Nanobody variants against a clostridial L,D-transpeptidase

The target is an L,D-transpeptidase from Clostridia bacterium, possibly a single domain: MSRVVIQLSKAQLRIEKEDGTSLVFPVGVGRPDSPTRTGTFEIIGKETGVKRSAGTRTIYISMYGKICGIFGTAQARAVGRPTTRGCIAMLNKDIEVIYDMVDVGDMVEIIP

The starting nanobody, numbered sequentially along its chain: EVQLVESGGGLVQAGGSLRLSCVASGITVETKALAWYRQPPGNERDWVATILRSYSSVADSVKGRFTVSRDNAKNTLYLQMNSLEPEDTATYYCWDFLYDIWGQGTLVTVSS

This is the structural model for those sequences.
Amino acid sequence: MSRVVIQLSKAQLRIEKEDGTSLVFPVGVGRPDSPTRTGTFEIIGKETGVKRSAGTRTIYISMYGKICGIFGTAQARAVGRPTTRGCIAMLNKDIEVIYDMVDVGDMVEIIP
Amino acid sequence: EVQLVESGGGLVQAGGSLRLSCVASGITVETKALAWYRQPPGNERDWVATILRSYSSVADSVKGRFTVSRDNAKNTLYLQMNSLEPEDTATYYCWDFLYDIWGQGTLVTVSS
Repeated sequence: MSRVVIQLSKAQLRIEKEDGTSLVFPVGVGRPDSPTRTGTFEIIGKETGVKRSAGTRTIYISMYGKICGIFGTAQARAVGRPTTRGCIAMLNKDIEVIYDMVDVGDMVEIIP
Repeated sequence: EVQLVESGGGLVQAGGSLRLSCVASGITVETKALAWYRQPPGNERDWVATILRSYSSVADSVKGRFTVSRDNAKNTLYLQMNSLEPEDTATYYCWDFLYDIWGQGTLVTVSS
């Protein structure tokens, strides 16, 4: 079981495995006028073959019932800063790594 | 090409019921993250309901009155609306998260 924490102030996603190893990736987070919600959210689905943003993977999360997610992008300038309308962007190579480390029902913690 | 086509809107008296349909092509409703939104006159689109596989949720304002469901054989998403109130008057849209595709909308008018 992997623990996922997204820290908005750093525009980073950290994932920890049970064996104590951790990986850190830059992410795109919500812009100031459309901020990402903080909280602990459930992964409700995963998908490959995404067309939006030329992404290769999407991990769906429920933010108080509303669909959002962590989605892949080919745009390097989309990560490491507040570039989205509230969902989380990751480089395709990065989301491909975490995609295999998480499952439906896992929780994603989003903190300031 | 992904297309979503809503139908089933119309004029209904308060307290009444309607079932909206969203027929999809180019995607499979069984596996895709789909949502209903509504746009009241002169206002922005508001989230109404989410469905992804066995997960579903509705907005607090319609909880207990609206149910989202699908028929996989007909590739159709439904919104069952009961105990309709004048505040439910809006154009209702279905939306696919992955492709960011909206239907054309179907108008629901709830009269006193």

All structures and binding outcomes here are a model's predictions, not measurements.

1. What do L52R and F97Y do together? The binder's Leu52, in CDR2, rests on target Ile44 and Tyr60. Its Phe97, in CDR3, lies against target Tyr60, Ile67, Cys68 and Cys87, with a backbone hydrogen bond to target Arg52. Prediction: the pair is highly damaging, and the starting design remains the current lead. The model cannot place this variant reliably. A charge and a hydroxyl may suit these largely nonpolar surfaces poorly, though their effects cannot be separated.

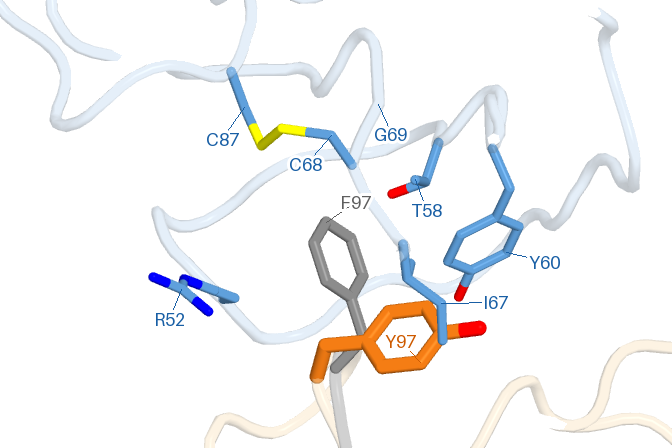
F97Y near target Tyr60, Ile67 and Cys87, with the variant laid onto the earlier pose (old side chain gray, new orange, target blue). These views use one predicted model apiece and draw its polar contacts as dashes; the description keeps to bonds found in a majority of the models.

2. How does the CDR3 pair F97H and D100F fare? Phe97 covers the target's Tyr60 and Ile67 patch, while Asp100 forms a salt bridge with target Arg52. Prediction: the variant is far less likely to bind. No dependable pose emerges. Histidine is more polar than phenylalanine, and Phe100 cannot form a salt bridge, so either could contribute.

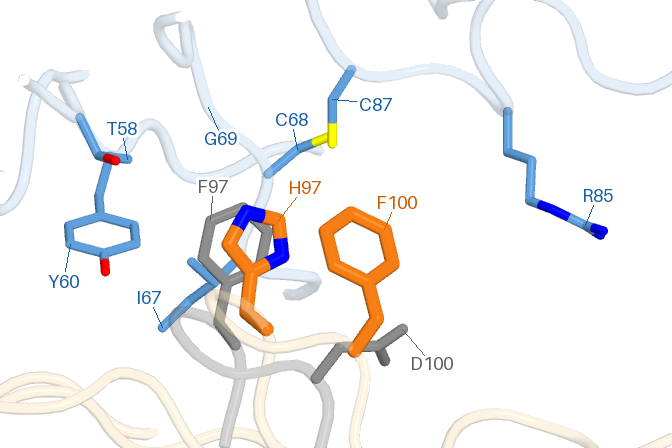
F97H and D100F, with target Tyr60, Ile67, Arg85 and Cys87.

3. What follows from Y99E alone? The binder's Tyr99, in CDR3, leans on Lys51 in a target loop. Prediction: the replacement is advantageous, and this variant becomes the current lead. Glu99 lies against target Arg52, and binder Leu98 gains contact with target Thr58 and Tyr60. An acid plausibly suits this positively charged loop, although target Arg52 loses its hydrogen bond to Phe97 and its salt bridge to Asp100.

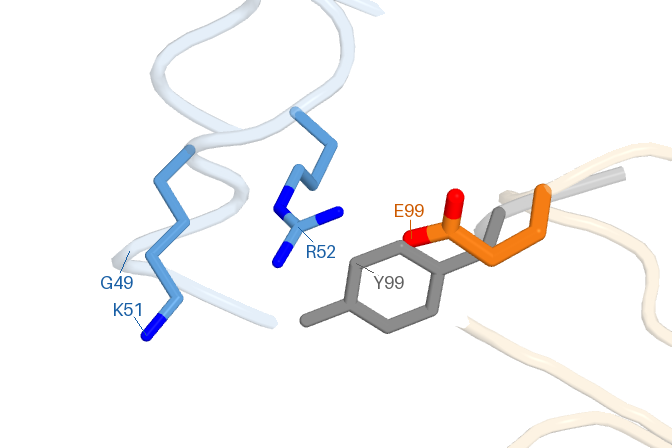
Y99E beside target Gly49, Lys51 and Arg52.

4. What happens with L52M and S56R, both in CDR2? Leu52 sits on target Ile44 and Tyr60, whereas Ser56 has no lasting contact with the target. Prediction: binding is more likely, so both replacements join Glu99 in the current lead. Met52 keeps leucine's partners and adds target Gly45, Arg56 makes no consistent contact, and binder Leu98 leaves target Tyr60. Flexible, nonpolar methionine may fit this strand surface better, but neither replacement is tested alone.

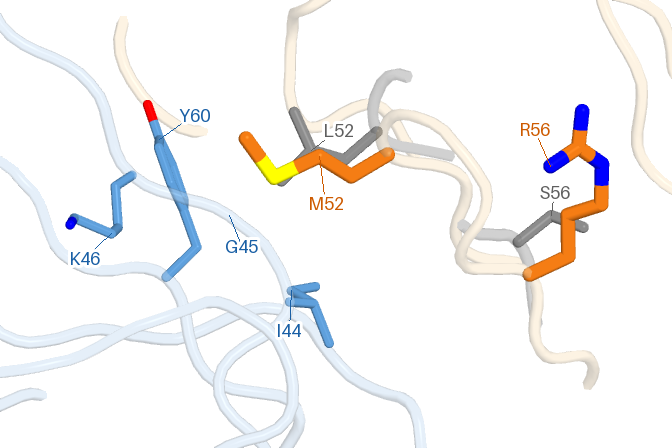
L52M and S56R, with target Ile44, Gly45, Lys46 and Tyr60.

5. How do A33F and F97I affect the interface? The binder's Ala33, in CDR1, touches target Tyr60 and Ile67, as does Phe97. Prediction: the combination is severely damaging. The model finds no convincing arrangement. A large ring at position 33 may crowd the shared patch, while branched isoleucine may cover it less well than Phe97.

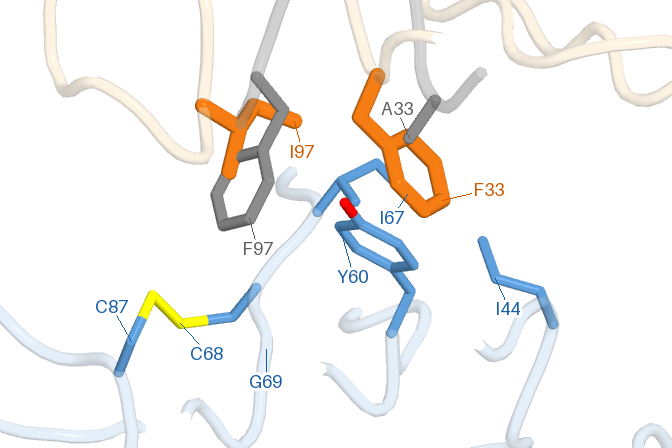
F97I and A33F, with target Ile44, Tyr60, Ile67 and Cys87.

6. What is the effect of T50N? Thr50, in the binder's CDR2, hydrogen-bonds to the backbone of target Gly65 and touches target Ile67. Prediction: it is tolerated with little change, and the current lead keeps threonine. Asn50 preserves both contacts and adds a bond to the Ile67 backbone. Binder Tyr55 and Ser57 also bond to the Gly65 backbone, while Met52 loses target Ile44. Extra hydrogen bonds may bring little because they replace bonds to water.

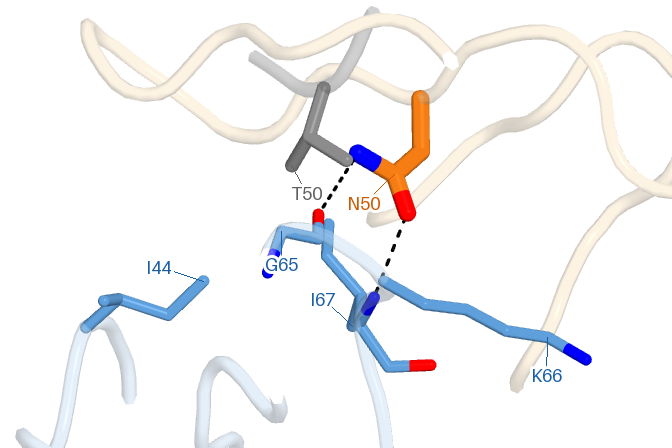
T50N beside target Gly65, Lys66 and Ile67.

7. Does S57H make a difference? The binder's Ser57, in CDR2, only grazes target Gly65. Prediction: the variant is about as likely to bind as the current lead, and is not kept. His57 settles against Gly65, suggesting that this position has room for a ring but little to gain from it.

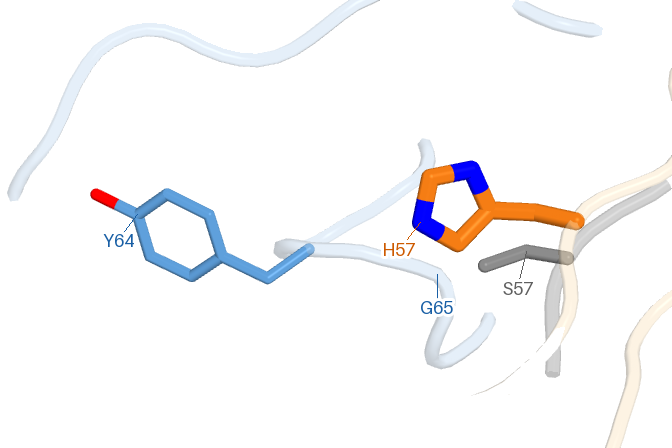
S57H next to target Tyr64 and Gly65.

8. What does F97L do by itself? The binder's Phe97 spans target Tyr60, Ile67, Cys68 and Cys87. Prediction: binding becomes much less likely. Leu97 retains those partners except Cys87. Elsewhere, binder Leu98 regains target Tyr60 and Met52 loses target Ile44. Since leucine is also nonpolar, the size and flat shape of phenylalanine probably matter.

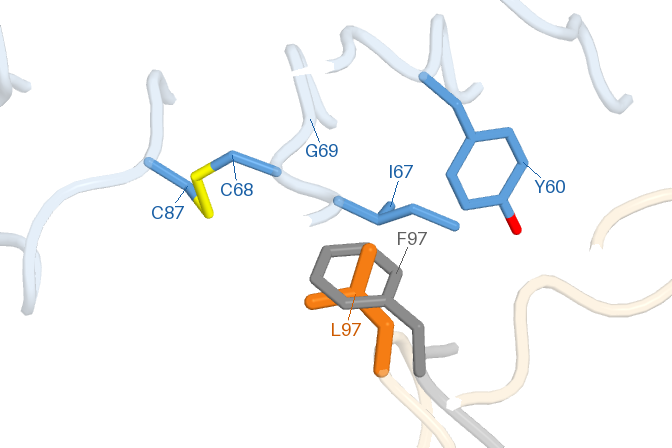
F97L among target Tyr60, Ile67, Cys68 and Cys87.

9. And F97M? This exchanges the same ring, lying between target Tyr60 and Cys87, for a flexible chain. Prediction: the replacement is strongly damaging. Met97 touches target Tyr60, Ile67 and Cys68 but misses Cys87. Flexibility apparently cannot substitute for a broad, rigid face.

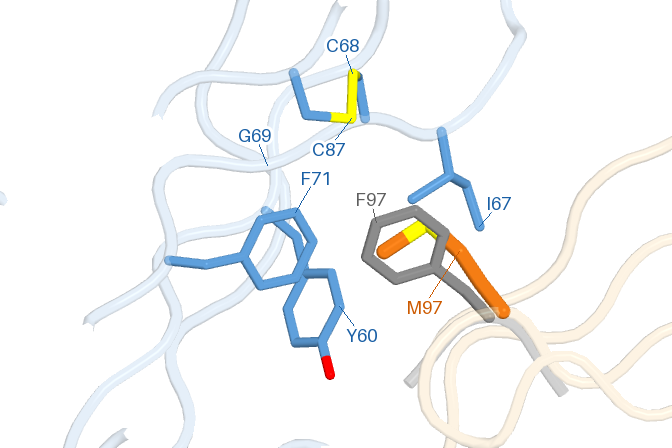
F97M with target Tyr60, Ile67, Cys68, Phe71 and Cys87.

10. What comes of pairing Y55D with L98Y? Tyr55, in CDR2, lies on target Ile44 and Ser62 and hydrogen-bonds to the serine. Leu98, in CDR3, touches target Val50 and bonds through its backbone to target Arg52. Prediction: this variant is far less likely to bind. The nanobody adopts a different pose, with Asp55 lacking a stable partner and Tyr98 hydrogen-bonding to target Tyr60. Losing one ring, accommodating another, or both could drive the shift.

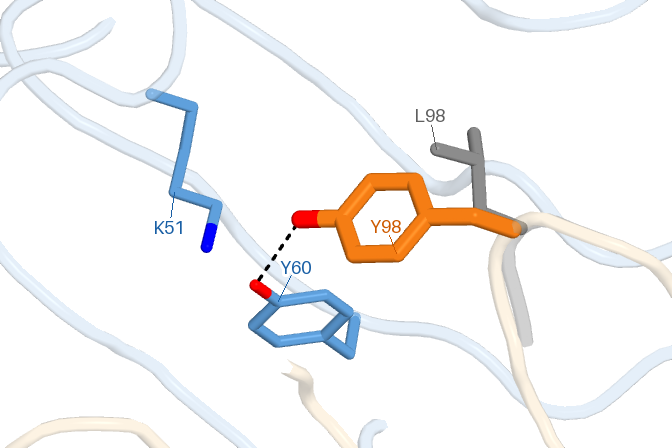
L98Y near target Lys51 and Tyr60, with the old binder laid onto the new pose.

11. How does S57H behave alongside F97R? The binder's Ser57 brushes target Gly65, and Phe97 occupies the patch around target Tyr60 and Ile67. Prediction: together they are very damaging. His57 again meets Gly65, while Arg97 touches target Ile67 and Phe71 but loses Tyr60, Cys68 and Cys87. Because S57H alone is neutral, the likely cause is arginine's charge and shape on a largely nonpolar surface.

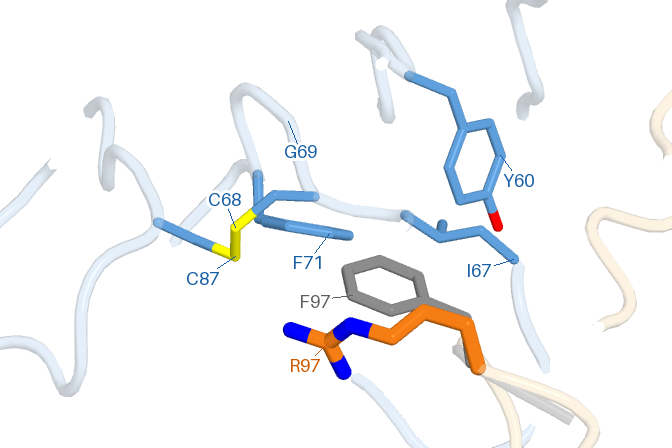
F97R with target Tyr60, Ile67, Phe71 and Cys87.

12. What results from K32P with F97Y? Lys32, in CDR1, lies against target Glu47 and forms a salt bridge with it, while Phe97 contacts target Tyr60, Ile67, Cys68 and Cys87. Prediction: the chance of binding falls sharply. The model settles on no trustworthy pose. Proline removes the charge pair and restricts the backbone, but tyrosine's added hydroxyl could also be responsible.

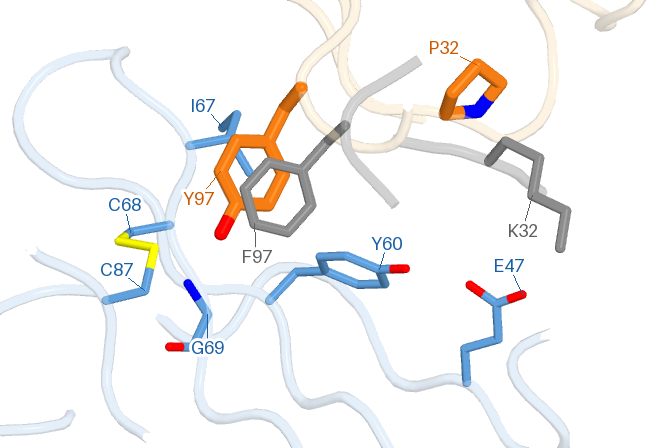
F97Y and K32P, with target Glu47, Tyr60, Ile67 and Cys87.

13. Where do Y55M and D100T take the design? The binder's Tyr55 meets target Ile44 and Ser62, and Asp100 now only skims target Arg52. Prediction: the pair is heavily damaging. The complex is too uncertain for its contacts to be read. Methionine lacks tyrosine's ring and hydroxyl, and threonine removes a charge near the basic loop, so both are plausible causes.

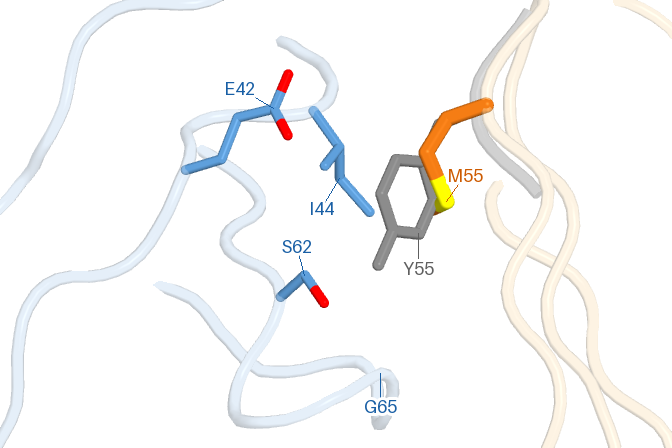
Y55M near target Glu42, Ile44 and Ser62, with the variant laid onto the earlier pose.

14. What about Y55P with F97Y? These alter the binder's ring on target Ile44 and Ser62 and its ring on target Tyr60 and Ile67. Prediction: binding is much less likely. Again there is no reliable placement. Proline cannot reproduce tyrosine's reach or hydrogen bond. F97Y recurs in variants that the model cannot place, which makes it suspect, but it always has a companion replacement.

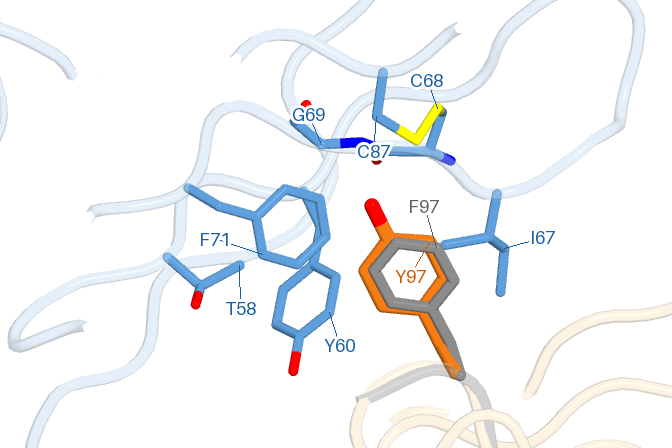
F97Y among target Tyr60, Ile67, Cys68, Phe71 and Cys87.

15. Does side-chain length matter in E99D? The binder's Glu99 makes only glancing contact with target Lys51 and Arg52 in the current lead. Prediction: the shorter acid is tolerated, with no clear gain or loss, and Glu99 stays. Asp99 holds no persistent contact. Negative charge near the loop, or simply the absence of tyrosine, may count for more than a precise fit.

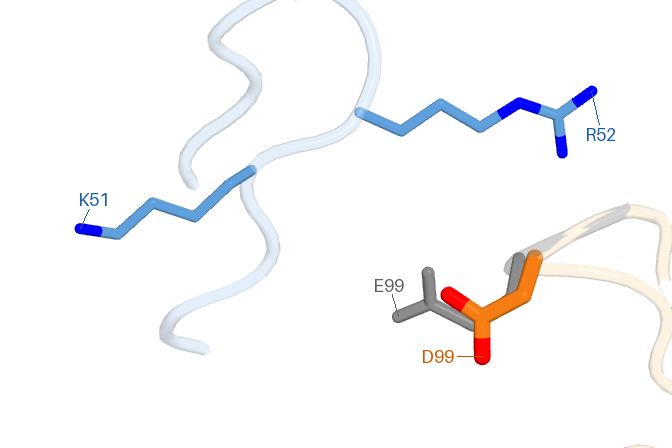
E99D beside target Lys51 and Arg52.

16. How do T50D and L98F compare with the current lead? Binder Thr50 bonds to the backbone of target Gly65 and touches Ile67. Binder Leu98 meets target Val50 and bonds through its backbone to Arg52. Prediction: the combination is damaging. Asp50 shifts its bond to the Ile67 backbone, while Phe98 trades leucine's contacts for target Glu47, Gly49, Lys51 and Thr58. Binder Tyr55 and Ser57 gain bonds to Gly65, but Ala33 loses Ile67. Burying an acid or making room for a ring may outweigh the added contacts.

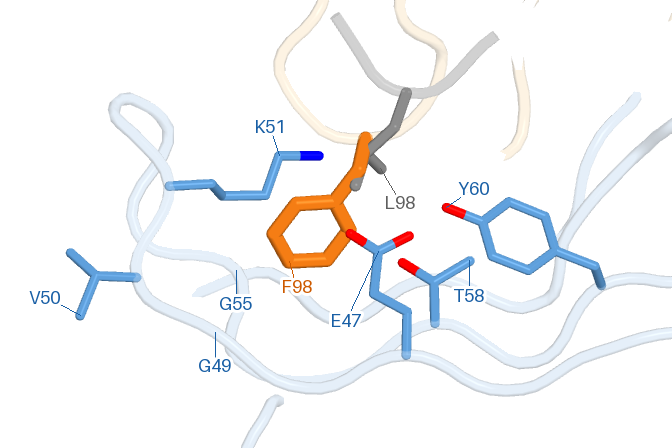
L98F with target Glu47, Gly49, Val50, Lys51 and Thr58.

17. What does R53L do in company with F97L? Arg53, in CDR2, is in faint contact with target Lys46, while Phe97 covers target Tyr60, Ile67, Cys68 and Cys87. Prediction: the variant is far less likely to bind. Leu53 just reaches target Ile44, and Leu97 exchanges the cysteines for target Phe71. F97L alone causes a large drop, so it could account for this one, and R53L evidently offers no rescue.

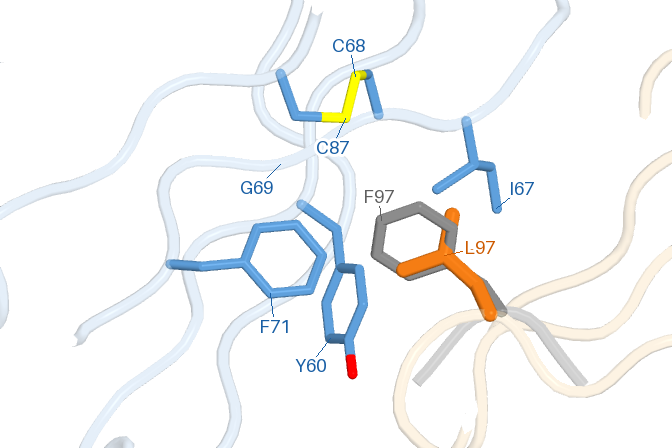
F97L near target Tyr60, Ile67, Cys68, Phe71 and Cys87.

18. How does Y55V fare on its own? The binder's Tyr55 rests on target Ile44 and Ser62, hydrogen-bonding to the latter. Prediction: it is markedly damaging, a large step down. Val55 keeps Ile44 but loses Ser62, and a new bond from binder Ser57 to the backbone of target Gly65 does not compensate. The site seems to need tyrosine's reach, its hydroxyl, or both.

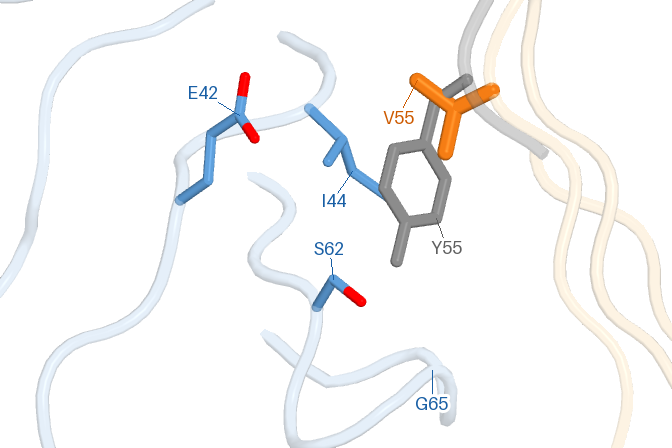
Y55V with target Glu42, Ile44, Ser62 and Gly65.

19. What is the effect of A33P with L98A? Binder Ala33 touches target Tyr60 and Ile67. Binder Leu98 contacts target Val50, with a backbone bond to Arg52. Prediction: the pair is advantageous, and both replacements enter the current lead. Pro33 keeps alanine's partners, while Ala98 retains the backbone bond and swaps Val50 for Tyr60. Binder Tyr55 gains target Glu42, Glu99 bonds to the backbone of target Lys51, and Lys32 lies less closely against target Glu47 but keeps its salt bridge. Proline may stiffen CDR1 and alanine may let CDR3 settle closer, though their contributions are not separated.

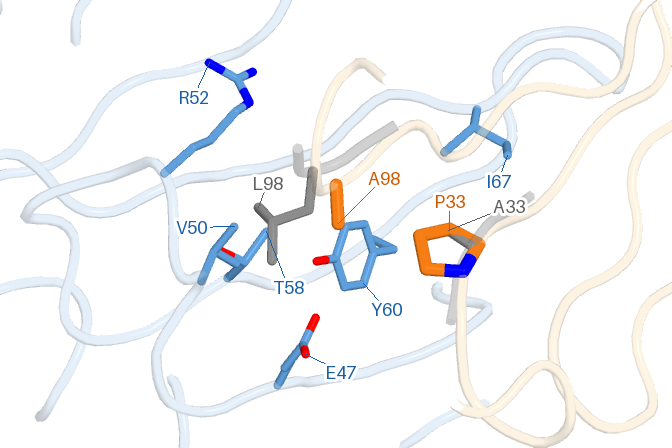
L98A and A33P, with target Val50, Arg52, Tyr60 and Ile67.

The best design overall carries A33P, L52M, S56R, L98A and Y99E. It has a confidently modelled interface and is predicted to be far more likely to bind than the starting nanobody.

Its sequence is: EVQLVESGGGLVQAGGSLRLSCVASGITVETKPLAWYRQPPGNERDWVATIMRSYRSVADSVKGRFTVSRDNAKNTLYLQMNSLEPEDTATYYCWDFAEDIWGQGTLVTVSS

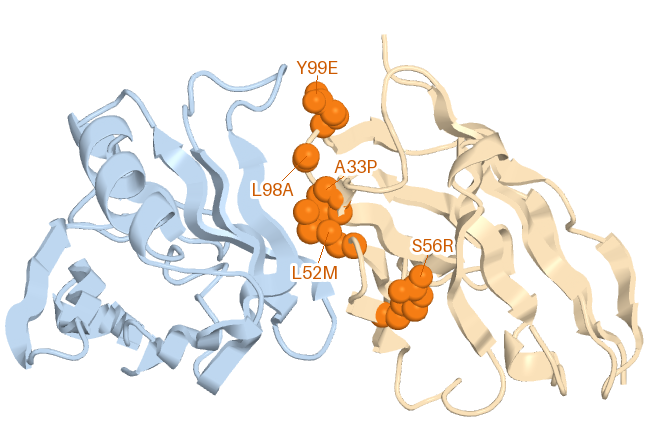
The final complex, with the target pale blue, the binder pale orange and side chains that differ from the start as orange spheres.

The predictions favor a binder that covers the target's strand surface around Ile44, Tyr60 and Ile67 with closely fitted, mostly nonpolar side chains. Phenylalanine at binder position 97 and tyrosine at 55 appear to carry the interface, the first on target Tyr60, Ile67 and Cys68, the second on Ile44 and Ser62. Every variant replacing either is much less likely to bind, and single replacements support this at both positions.

Around these rings, the model prefers compact Pro33 and Ala98 and flexible Met52, although each arrives as half of a pair. An acid at binder position 99 suits the target's Lys51 and Arg52 loop. Threonine or asparagine at position 50 can bond to the target backbone, and position 57 accepts serine or histidine. Binder Lys32 pairs with target Glu47, and framework Trp47 rests on target Gly65 and Lys66, but neither is tested alone.

The predictions argue most firmly against replacing Phe97 or Tyr55, even with other nonpolar residues. On weaker evidence from paired replacements, they also disfavor aromatic bulk at binder positions 33 and 98 and charges at 50 and 52.